# Shaping a minibinder for a bacterial DUF924 protein

An arginine projects from a helix of our target, a bacterial DUF924 domain-containing protein, and meets a row of acidic side chains on a 67-residue minibinder.

The target sequence is: MNWPAEILSFWFDELDPRDWWAKNDATDEEIEKRFLELWEEQKSKTAPDFLNSPETALAAVILFDQFPRNMFRGRADAYSTDHLAQQIAEKAVDLELDAQLPEDRRAFLYMPFMHAEDIQLQNRSVTLFTKLGSNEKFANDHHDVIAKFGRFPHRNEVLGRETRAEEQAAIDAGASW

The starting binder is: SNEELAEEVLEFLEELREIMSDDDMFELLDDFLDYLEENFDEDDEIYKILKKAVFEFMKKHFLFERY

That arginine, R18, faces binder helix 2. Helix 3 lies against target P17 and N135, and the binder's tail reaches target F108, M111 and F138. All structures and binding effects here are computed, not measured. Each trial mutates the reference, meaning the best binder so far.

## E37Y and E65F

Binder E37 and E65 form salt bridges with target R18 and R73, respectively. What if both become aromatic?

The pair is predicted to be harmless but no better, so the reference stays. Y37 makes no lasting contact, while F65 rests against target R69, N70 and R73, perhaps offsetting the lost bridges.

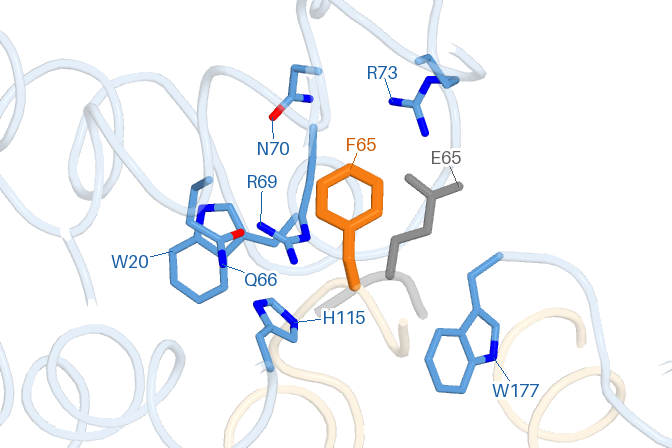
E65F near target R69, N70 and R73, with the old side chain gray, the new orange and target residues blue. Each close-up shows one of several predicted models, with close polar atoms joined by dashes; some don't hold up in repeat predictions, and the text doesn't count them.

## F26A and F64G

Binder F26 touches target R18, W21 and A22, while F64 meets M111, M114, F138 and H142. What does removing both rings do?

It is predicted to stabilize the complex, and both mutations carry forward. A26 still touches target W21, G64 only grazes the surface, and binder L63 gains target M111. Less bulk may help the tail settle, though neither mutation is tested alone.

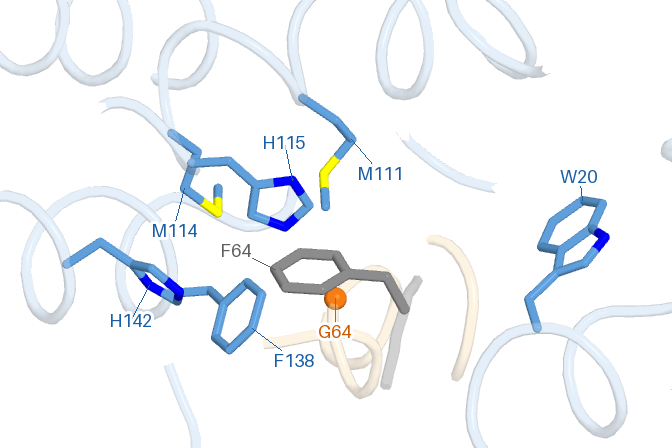
F64G beside target M111, M114, F138 and H142.

## F55N, F62M and G64L

Binder F55 touches target D16 and P17, F62 lies against W21, and G64 skims M111. How does replacing them fare?

The calculation disfavors the set. N55 keeps target P17, M62 keeps W21, and L64 reaches F108 and M111. Binder L63 loses target A107, suggesting that the new leucine crowds its neighbor.

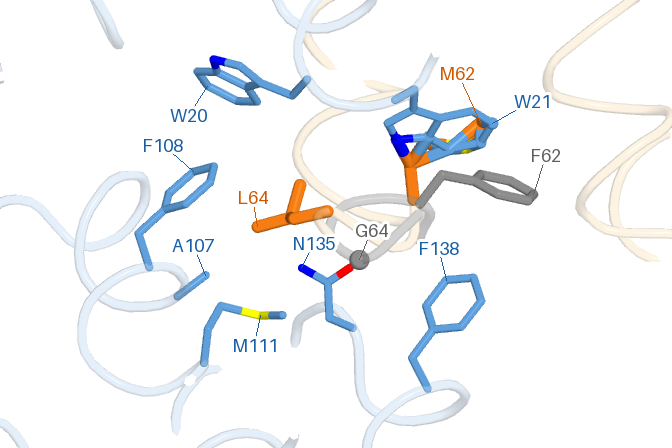
G64L and F62M near target W21, F108 and M111.

## K60Q and R66T

Binder K60 bonds backbone to backbone with target N135, and R66 brushes H115. Do neutral side chains suit these positions?

Together they are predicted to be harmful. Q60 keeps the bond, and T66 adds backbone hydrogen bonds to target H115 and H142. The cost may lie nearby: binder K59 loses its bridge to target D104, and binder L63 its bond to N135.

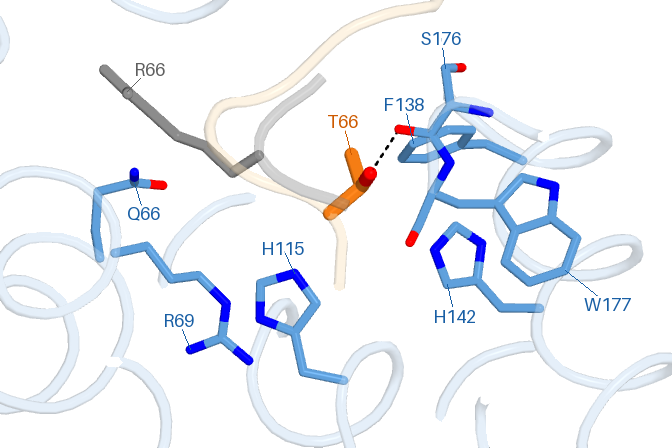
R66T with target H115, F138 and H142.

## D34Q, E37N and F55E

Binder D34 and E37 pair with target R18, while F55 covers D16 and P17. What if the acids become amides and the ring an acid?

This is predicted to destabilize the complex greatly. The amides scarcely reach target R18, and E55 sits near the like-charged target D16. Weaker attraction to the arginine is a plausible cause.

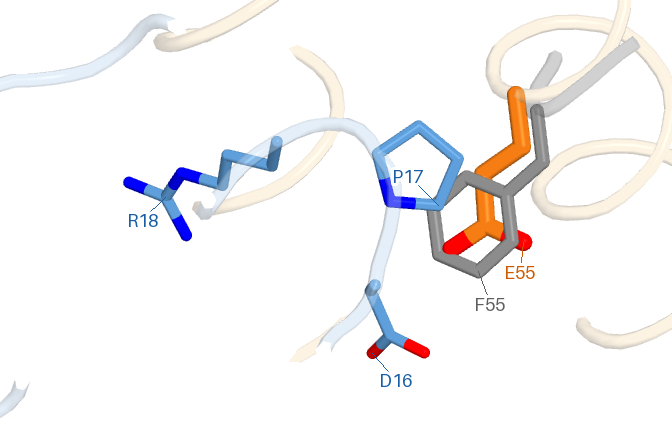
F55E beside target D16, P17 and R18.

## D30F, D34E and Y67T

Binder D30 and D34 bridge to target R18, and Y67 leans on W177. What comes of changing all three?

The calculation is indifferent, and the reference stands. E34 loses steady contact and T67 touches only lightly, but F30 spreads over target R18, W21 and A22, which may compensate.

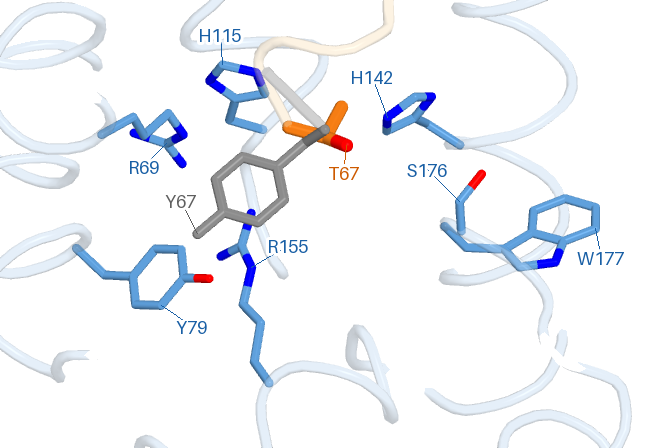
Y67T near target R69, Y79, H115 and W177.

## F40M and M58F

Binder F40, in a loop, has no lasting target contact, while M58 in helix 3 touches target P17 and R18. Can they trade side chains?

The swap is disfavored by the calculation. M40 stays off the interface, and F58 moves to target W21. Flexible methionine may fit position 58 better, though F40M could also disturb the fold.

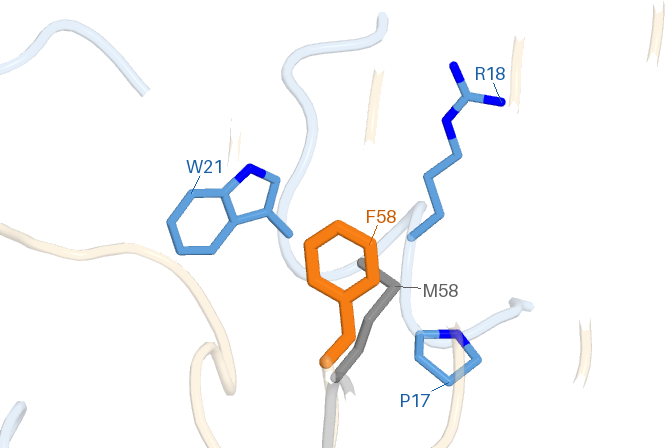
M58F with target P17, R18 and W21.

## F55D and L63I

Binder F55 adjoins target D16 and P17, and L63 nestles among A107, F108, M111 and N135. What do an acid and a differently branched side chain bring?

They are predicted to be helpful, giving a new reference. I63 adds target F138, and binder Y67 moves to target H142 and R155. D55 lies near target D16, but a new bridge from binder K51 to D16 may ease the repulsion.

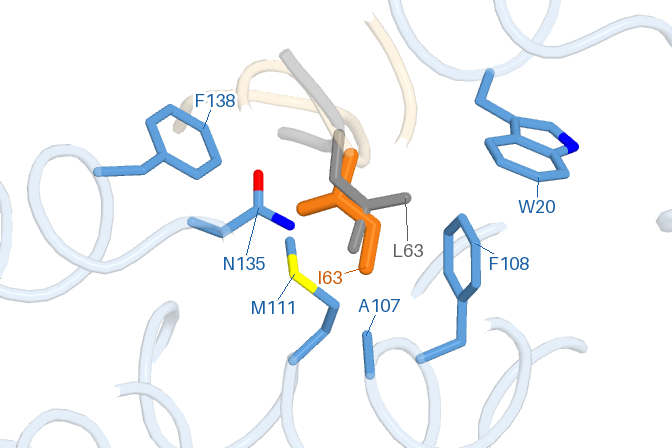
L63I among target A107, F108, M111 and F138.

## K59T and Y67K

Binder K59 touches target P17 and W20 and bridges to D104, while Y67 meets H142, F152 and H154. How do threonine and lysine compare?

They are predicted to destabilize the complex. The binder shifts, T59 loses target P17 and D104, and K67 bonds to the backbone of target W21. Lost charge pairing and aromatic packing may both contribute.

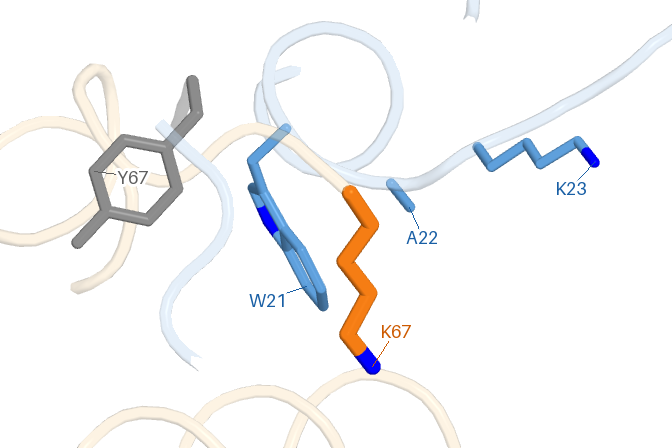
Y67K near target W21, A22 and K23, with the old binder laid onto the new pose.

## K60I and I63A

Binder K60 contacts target S134 and N135, and I63 fills the hydrophobic patch around F108. What if position 60 gains an isoleucine while 63 loses one?

The calculation strongly disfavors this. I60 keeps both partners, but A63 loses target A107, M111 and F138, probably leaving the patch underfilled.

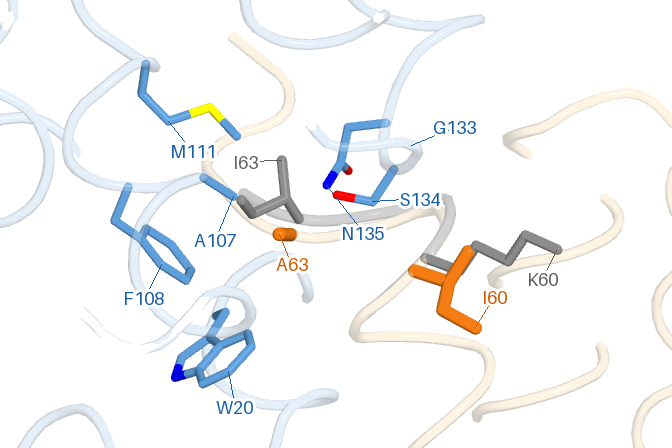
I63A and K60I near target F108, M111, S134 and N135.

## D23L, D30W and I63Q

Binder D23 hydrogen-bonds to target W177, D30 pairs with R18, and I63 occupies the F108 patch. What follows when polar and nonpolar character are exchanged?

The result is predicted to be very harmful. No reliable pose emerges, so contacts cannot explain it, although burying polar glutamine is generally costly.

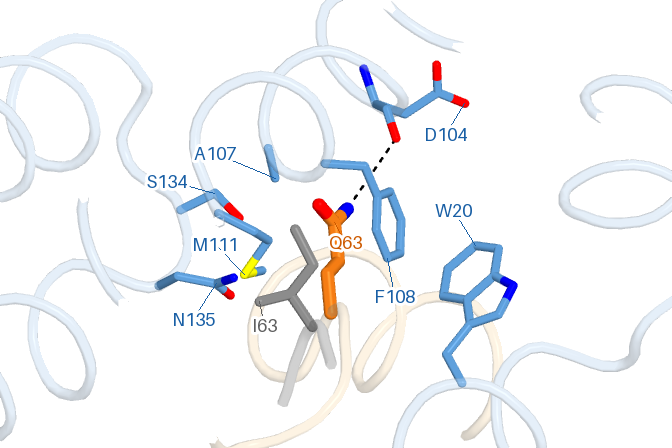
I63Q with target A107, F108 and M111.

## K51R and F62I

Binder K51 bridges to target D16, and F62 lies against W21 and W177. Is preserving charge and hydrophobicity enough?

These mutations are predicted to destabilize the complex severely. R51 keeps the bridge, while I62 turns to target W20 and F108. Losing the ring against the tryptophans seems the likelier cause.

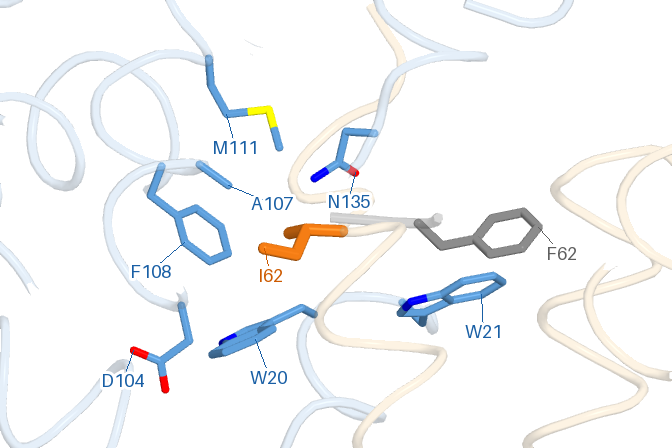
F62I near target W20, W21 and F108.

## L33N, I63A and E65D

Binder L33 touches target R18, I63 sits in the F108 patch, and E65 bridges to R73. How do smaller residues fare?

They are heavily disfavored by the calculation. N33 still meets target R18, but A63 gives up much of the patch, D65 loses the bridge, and binder Y67 leaves target H142 and F152. I63A is again a suspect, though not isolated.

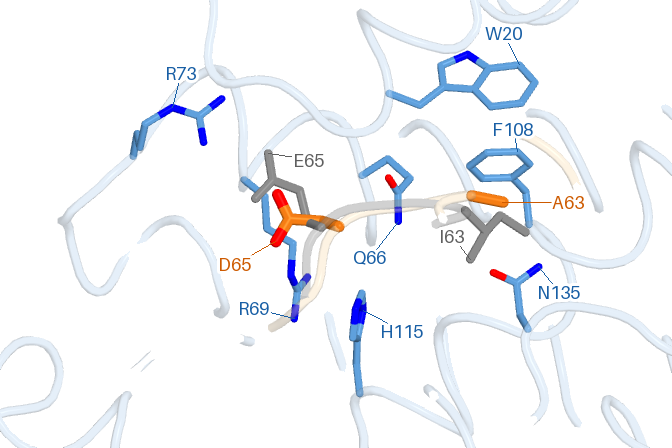
E65D and I63A with target R69, R73, F108 and H115.

## L33V and F62Y

Binder L33 rests on target R18, and F62 on W21 and W177. What do a shorter branch and an added hydroxyl change?

Their predicted effect is very harmful. V33 retains target R18, and Y62 retains W21 but loses W177. These small differences do not explain so large a drop.

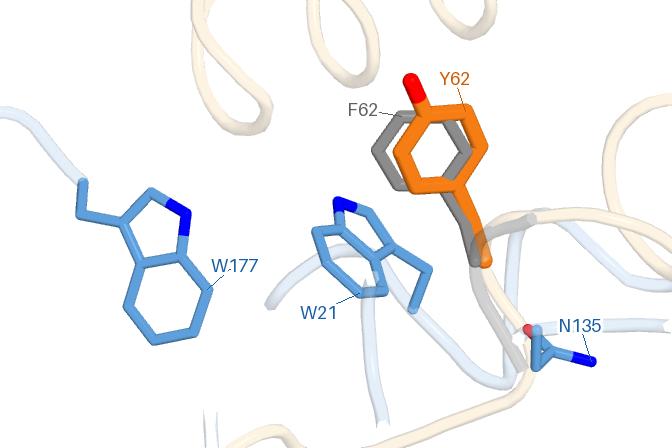
F62Y beside target W21, N135 and W177.

## D23E, E27Q and E65L

Binder D23 bonds to target W177, E27 has no steady partner, and E65 engages target R69, R73 and H115. What happens when these acids change?

The calculation favors the set, which becomes the reference. E23 touches target A175, Q27 meets W177, and L65 lies among W21, F138 and W177. Covering those rings may outweigh the lost salt bridge, but the credit cannot be divided.

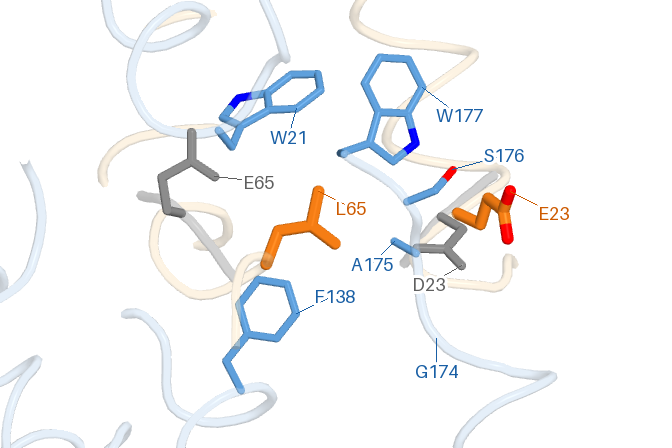
E65L and D23E near target W21, F138, A175 and W177, with the old binder laid onto the new pose.

## R17W, D55V and K60Y

Binder R17, in helix 1, and D55 face like charges at target K137 and D16, while K60 bonds to N135. Does removing their charges pay?

It is predicted to destabilize the complex sharply. W17 touches target K137, V55 meets P17, and Y60 adds S134. Binder A26 and L29 lose target W21, and binder M58 loses P17, so disturbed packing may outweigh any relief from repulsion.

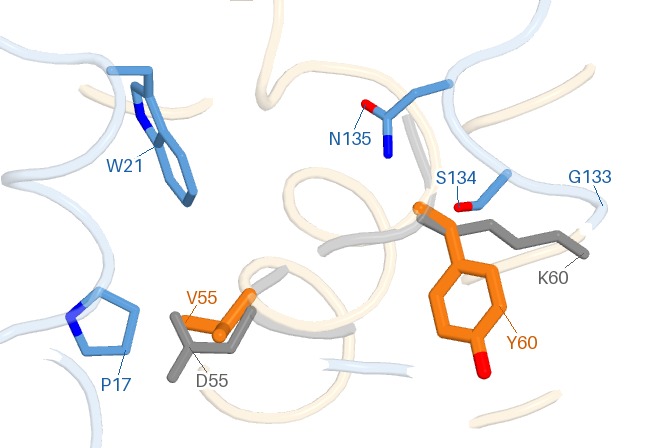
K60Y and D55V near target P17, S134 and N135.

## What this target wants

The best design carries D23E, F26A, E27Q, F55D, L63I, F64G and E65L, and the calculation strongly favors it over the start.

Its sequence is: SNEELAEEVLEFLEELREIMSDEDMAQLLDDFLDYLEENFDEDDEIYKILKKAVDEFMKKHFIGLRY

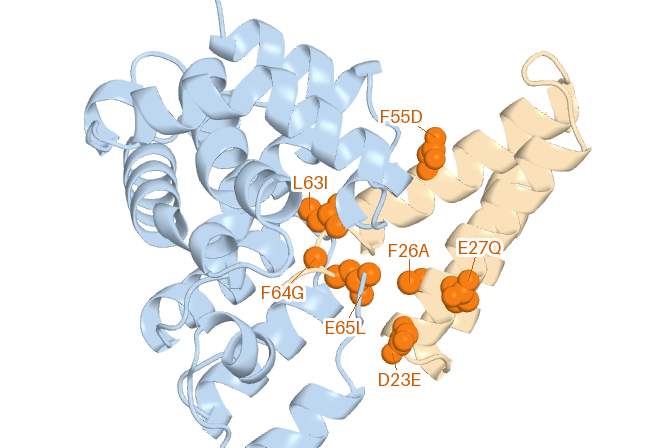
The final complex, with the target pale blue, the binder pale orange and mutated side chains as orange spheres.

The predictions favor a hydrophobic binder tail: phenylalanine at 62 against target W21, isoleucine at 63 in the A107, F108 and M111 patch, glycine at 64, leucine at 65 among the target's aromatic rings, and tyrosine at 67 beside target H142 and F152. They also favor keeping binder M58 and K59 against target P17, backbone hydrogen bonds to target N135, and acids at binder positions 30, 34 and 37 around R18, although some of those acids can be traded away.

Since the mutations come in groups, the cautions are inferences. The predictions argue against small or polar residues at 63, replacing F62 or L33, restoring bulk at 64, and neutralizing 34 and 37 together.